# Tuning a nanobody against a PTS EIIB domain protein

The target is a PTS EIIB type-2 domain-containing protein from Actinomycetes.

Target sequence: MIQIATVCGMGLGTSMMLANQVRAMCEDAGIAAKVQPVDLGSFKSQPSDIVVTTTAMAKNVEGTKAVVVLIDNLIDKNEVKTKVMAAVDEFNNR

Starting nanobody, numbered sequentially along the chain: QWQLVESGGGLVQAGGSLRLSCTASGFTFSSASNGWYRQTAGNEREWVAFITRSGRTLYADSVKGRFTISRDNAKNTVYLQMNSLKPEDTAVYYCATYVAEGGRLTDYWGQGTPVTVSS

Modelled complex:
């Protein structure tokens, strides 16, 4: 089961909204994934397979072994959907 | 540095068909996922279709059953077969490629090919 973390750094509300979008996409696409919002303080202690965050947060997730997805427009559901699908595919082909 | 070039757009009557192509140079599609998007003037870009590196396909509800995405890795080309076209399909169509570089997923875009569907 793929572990996906959503990280936004401004509090759990925004990362939870992003996690809900990613979870819905995974269910619709038949992807077995556990999607959890994670604050930045917890991110380094909670390894994940994929991290979904914003472009502004890119430096804060450096050094992870996870596939990093950077979202430019958080309200663009299609950006989230397509980039997460590509990241799942990248992870599965490792 | 590699490029994406779309082609195959044009004018077509409602109910007709077009096949769009997107060819990559300087990189191979065997390690990438691909998508098609479209945009009308004054509106945000709309996702249309997606094909994973492994060949799994997804479509927007508005095009399911009418559009088919496919890829020929030997030709570095992604296709969008558009059937039963409607005036609402009129847009500039863009292809996108998603590549993992150093553990980061990066997207690349073509310049677009216009499609006009007349009633």

All structures and outcomes here are computed rather than measured, with each effect inferred by comparing how a model rates the predicted interfaces.

## CDR3 between strand and helix

What does G103→V/R104→M do to the nanobody's CDR3 loop? G103 forms a backbone-to-backbone hydrogen bond with V68 in a target strand, and R104 rests against target L70.

Result: Predicted affinity is essentially unchanged, so the start remains the running best. V103 keeps the hydrogen bond, M104 still meets L70, and both add packing against target V68, while binder L105 loses touch with target K83. The extra nonpolar contact seems to bring no net benefit.

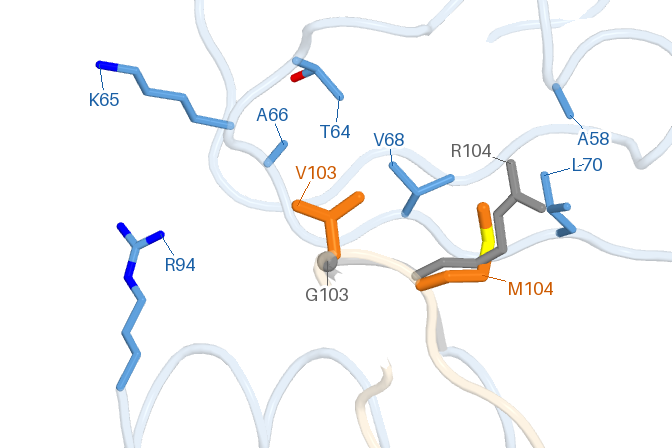
G103→V/R104→M near target V68 and L70, with old side chains in gray, new ones in orange and target residues in blue. In every panel, a dashed line is a polar contact in that particular model; the text follows the consensus of the predictions, so the two can differ.

How does Y98→Q fare? This CDR3 tyrosine hydrogen-bonds to target T82 and lies against T82, K83 and A86 on the target's helix.

Result: The candidate comes out behind in the prediction and is dropped. The model cannot place it reliably, so its contacts are unknown. Glutamine can form hydrogen bonds too, which suggests that the missing ingredient is tyrosine's broad ring or its reach.

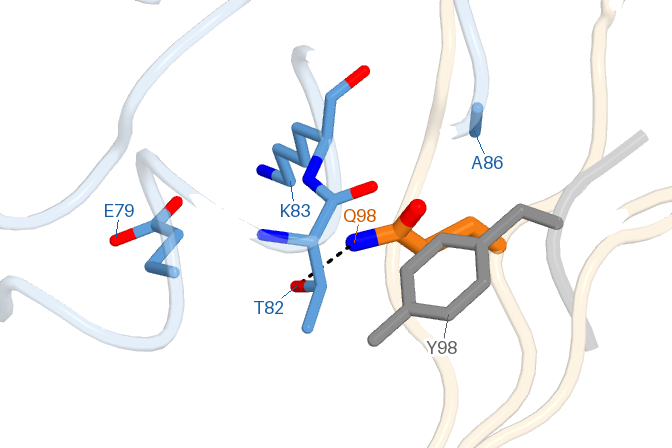
Y98→Q beside target T82, K83 and A86.

## The helix face and the loops around it

What follows from R53→S/L58→N in CDR2? R53 makes a salt bridge with target E90, touches N93 and bonds to D89 through its backbone. Binder L58 leans on target M85.

Result: Predicted affinity increases sharply, and this becomes the running best. S53 keeps the backbone bond and adds hydrogen bonds to target D89 and N93, while N58 still meets M85. The salt bridge goes, as do binder S54's bonds to D89 and binder D107's packing on target K83. A short hydroxyl side chain may suit this polar patch better than flexible arginine, though either mutation could be responsible.

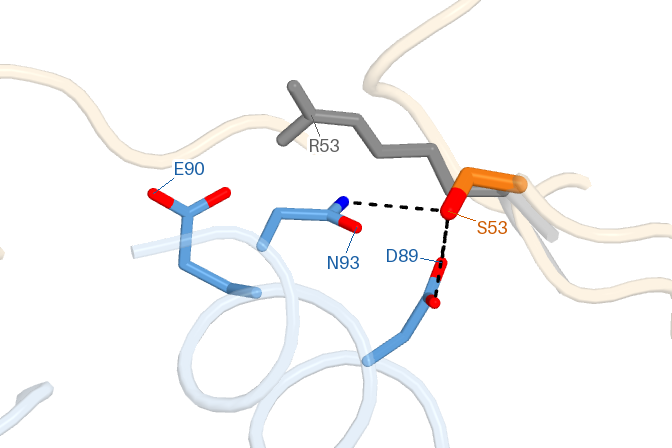
R53→S with target D89, E90 and N93.

Where does F50→Y/G103→L lead? F50 in CDR2 covers target T82, M85 and A86, while G103 pairs with the backbone of target V68.

Result: By the model, this candidate is far less likely to bind, and it is set aside. No dependable binding geometry emerges. Tyrosine's hydroxyl may be hard to bury on that largely nonpolar patch, but the leucine could also contribute.

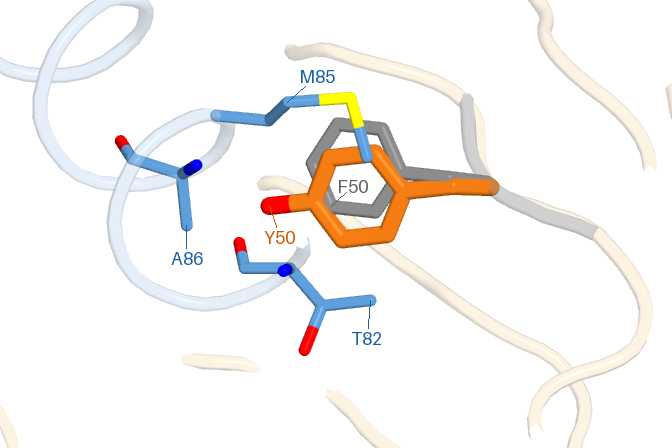
F50→Y, laid onto the earlier design's pose, with target T82, M85 and A86.

Does S31→T in CDR1 make a difference? In the running best, the backbone of S31 hydrogen-bonds to target N93.

Result: The two come out about level in the prediction, and serine stays. T31 makes the same bond, probably because a backbone contact cares little about an added methyl group.

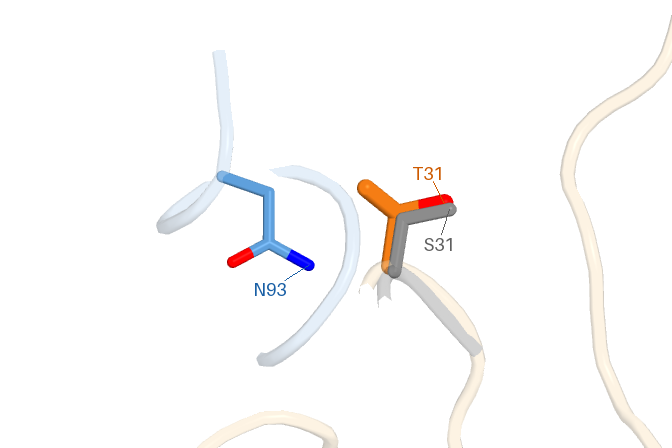
S31→T next to target N93.

What about S33→Y/L105→K? S33 in CDR1 sits against target D89. L105 in CDR3 bonds backbone to backbone with target V68 and nestles against helix residues K83, A86 and A87.

Result: Predicted affinity decreases steeply, and neither mutation is kept. The model finds no trustworthy arrangement for the complex. Lysine may put a charge in a nonpolar site, tyrosine may crowd the helix, or both.

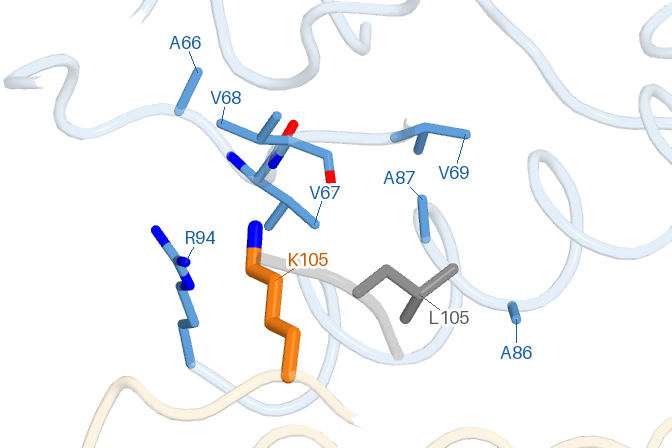
L105→K, laid onto the earlier design's pose, among target V67, V68, V69, A86 and A87.

## The strand edge and a CDR1 side position

How does R104→I compare on its own? The binder's arginine rests on target L70 and has no salt bridge to the target.

Result: It comes out ahead in the prediction and becomes the running best. I104 touches the same L70, so the gain probably lies in the chemistry: a compact, uncharged side chain suits a leucine neighbor. Isoleucine's branch at the β-carbon may also favor the extended backbone needed alongside a strand.

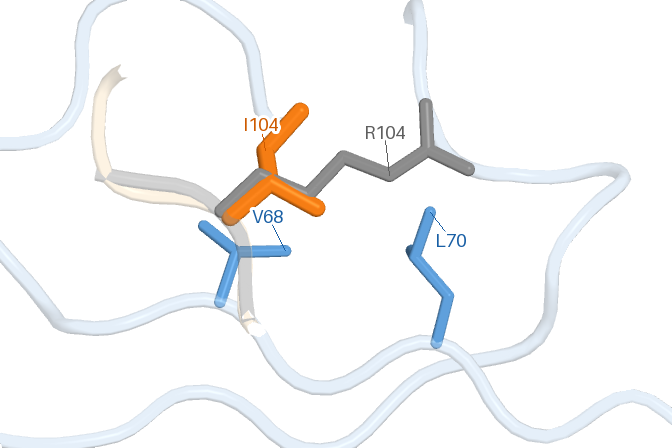
R104→I beside target V68 and L70.

What happens with N34→F? This CDR1 asparagine has no consistent contact with the target.

Result: By the model, the candidate is about as likely to bind as the running best, and it is not adopted. F34 makes no lasting contact either, which may explain the indifference. Binder Y98 loses its hydrogen bond to target T82 at no evident net cost.

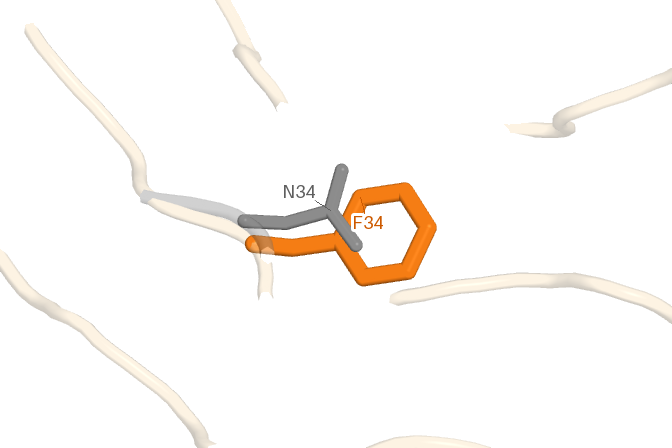
N34→F, with no target residue near enough to draw.

What is the effect of a charge in CDR3, through G103→E? The glycine engages only target V68, backbone to backbone.

Result: Predicted affinity holds roughly steady, so glycine remains. E103 preserves the bond, touches target K65 and forms a salt bridge with target R94, while binder I104 picks up V68. An exposed salt bridge may barely repay the water and freedom its partners give up.

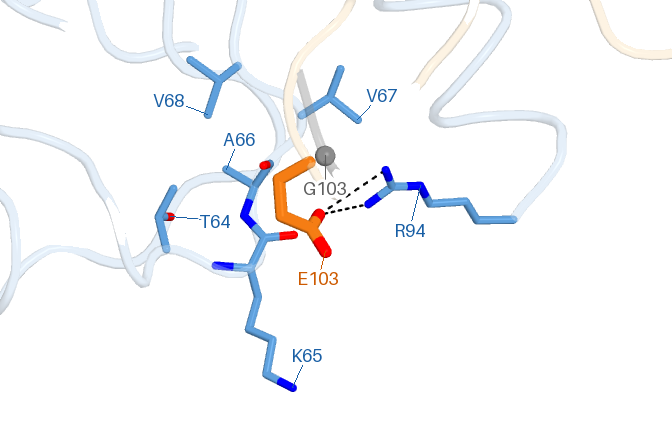
G103→E with target K65, V68 and R94.

Does swapping isomers with L105→I matter? The binder's leucine bonds to the backbone of target V68 and contacts K83, A86 and A87.

Result: This candidate is more likely to bind, by the model, and takes over as the running best. I105 retains the bond and its packing on target A86 and A87, but trades K83 for V67. Binder Y98 gains packing on target T82, and binder I104 on V68. The earlier branch point seems to fit better between strand and helix.

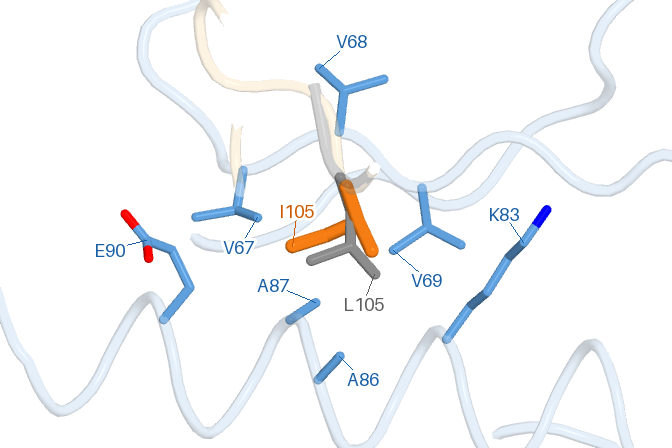
L105→I between target V67 and V68 on the strand and A86 and A87 on the helix.

## CDR2 and CDR3 across helix and strand

How does the model judge N58→P/I104→L? Binder N58 touches target M85, and binder I104 lies across target V68 and L70.

Result: The candidate falls far behind in the prediction and is discarded. Both new residues keep those partners, and binder I105 even adds target V69, so the contacts do not explain the drop. Proline may strain the backbone, or leucine may lack isoleucine's strand preference.

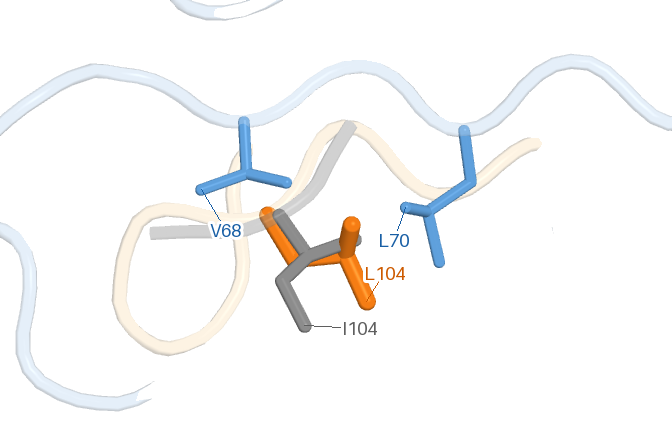
I104→L against target V68 and L70.

What comes of S53→N in CDR2? The serine hydrogen-bonds to target D89 and N93, and also holds D89 through its backbone.

Result: There is a large decrease in predicted affinity, and serine is retained. N53 keeps only the backbone bond, and binder N58 loses target M85. Polarity alone appears insufficient: like the original arginine, asparagine may be too long to reproduce serine's hydrogen-bond geometry.

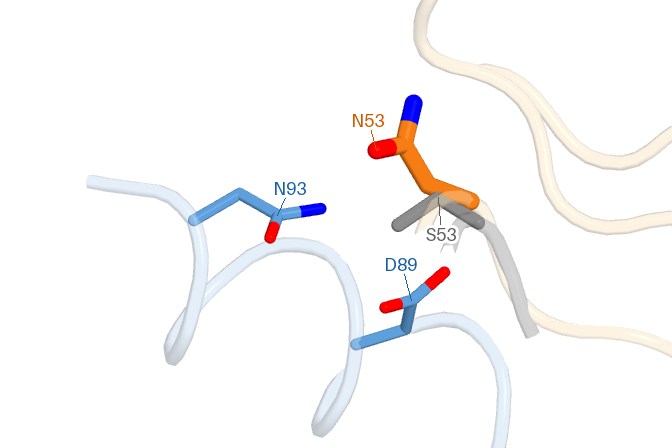
S53→N facing target D89 and N93.

Where does F50→I land? The binder's phenylalanine ring spans target T82, M85 and A86.

Result: By the model, it is less likely to bind, so F50 stays. I50 reaches T82 and M85 but not A86. Binder T52 gains contact with M85, and both T52 and S54 gain hydrogen bonds to target D89, yet these apparently cannot replace the ring's coverage.

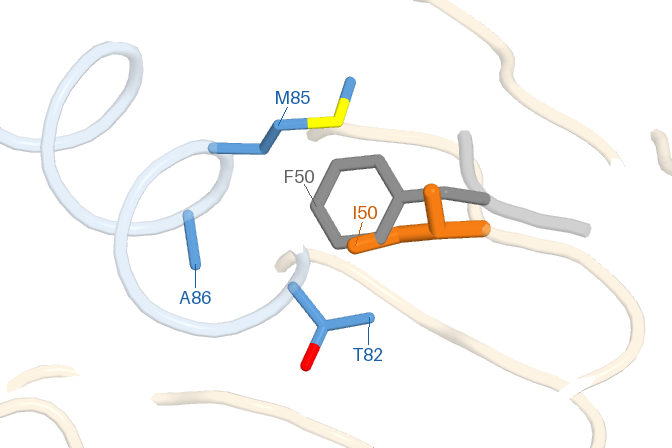
F50→I over target T82, M85 and A86.

What does an aromatic side chain do in I104→W? The binder's isoleucine contacts target V68 and L70.

Result: Tryptophan comes out behind in the prediction and is not carried forward. It keeps both partners and extends to target A58, V61 and E62, while binder I105 adds target V69. The wider contact does not account for the loss; perhaps a compact, β-branched residue holds the loop in a better shape.

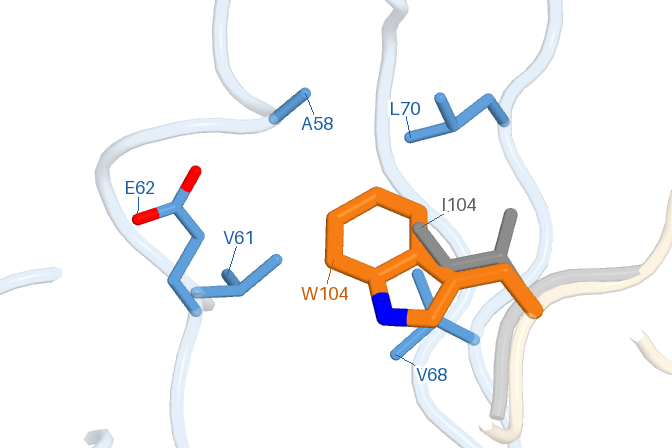
I104→W near target A58, V61, E62, V68 and L70.

How does exchanging rings with Y98→H play out? The binder's tyrosine hydrogen-bonds to target T82 and presses on T82, K83 and A86.

Result: Predicted affinity decreases, and the tyrosine is kept. H98 touches only target A86. Together with the glutamine candidate, this suggests that the site needs a ring long enough to reach across the helix.

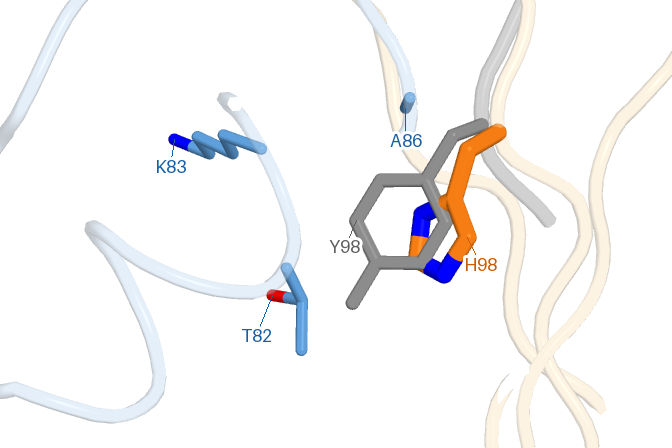
Y98→H alongside target T82, K83 and A86.

## CDR1 together with CDR2

What does S31→Q/F50→W bring? Binder S31 now only grazes target N93, while F50 sits on target T82, M85 and A86.

Result: The model finds this candidate much less likely to bind, and the running best stands. Both new residues keep the same partners. Binder R45 gains a backbone hydrogen bond to target N78, and binder I105 touches target K83. The contacts give no clear cause; tryptophan may be too bulky, but its effect cannot be separated from glutamine's.

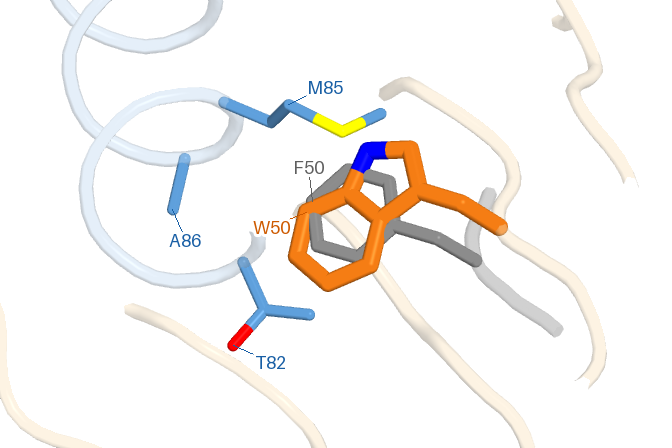
F50→W at target T82, M85 and A86.

How do the acidic residues of S33→D/N58→E behave? Binder S33 touches target A86 and hydrogen-bonds to D89, and binder N58 rests on target M85.

Result: The pair comes out far behind in the prediction and is rejected. The nanobody docks differently: D33 touches target L12 and bonds to its backbone, while E58 meets target M10. Repulsion from the acidic target residues D89 and E90 may disfavor the original site.

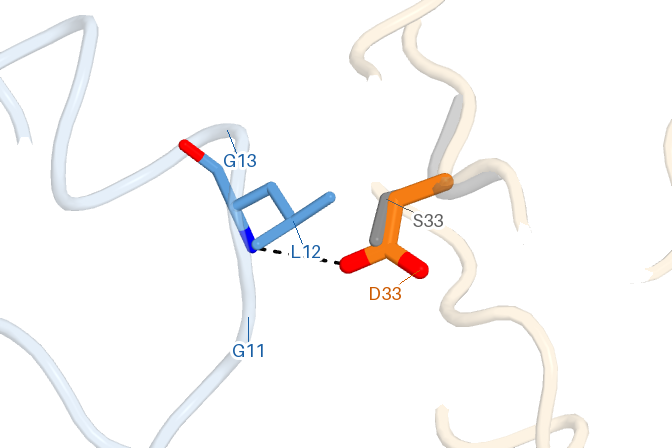
S33→D, with the old binder laid onto the new pose, near target G11, L12 and G13.

## The whole interface

The best design overall carries R53→S/L58→N/R104→I/L105→I. It comes out far ahead of the start in the prediction, with a confidently modelled interface.

Final sequence: QWQLVESGGGLVQAGGSLRLSCTASGFTFSSASNGWYRQTAGNEREWVAFITSSGRTNYADSVKGRFTISRDNAKNTVYLQMNSLKPEDTAVYYCATYVAEGGIITDYWGQGTPVTVSS

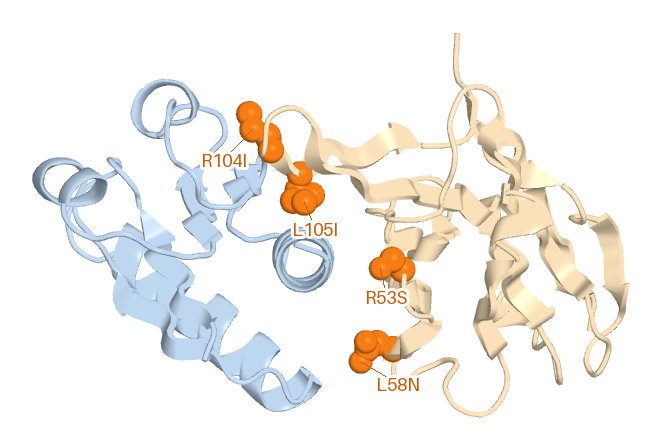
The final complex, with the target in pale blue, the binder in pale orange and side chains that differ from the start as orange spheres.

On the target's helix, the predictions favor aromatic cover of T82, K83, M85 and A86 by binder F50 and Y98, with the unvaried framework residues Y37 and W47 alongside. Toward target D89 and N93, they favor small hydrogen-bonding side chains, namely binder S53 and S33. N58 accompanies these beside target M85, though its own contribution was never isolated.

Along the target's strand, the predictions favor backbone pairing of binder positions 103 and 105 with V68, and compact, β-branched isoleucines at 104 and 105. Binder T31, F34 and E103 are tolerated without predicted gain.

The predictions argue against smaller replacements for F50 or Y98, asparagine at 53 and tryptophan at 104. Paired mutations cast less certain suspicion on larger rings at 50, bulk or negative charge at 33, proline or glutamate at 58, and lysine at 105. Overall, the model favors side chains that fit their patch over those that simply touch more of the target.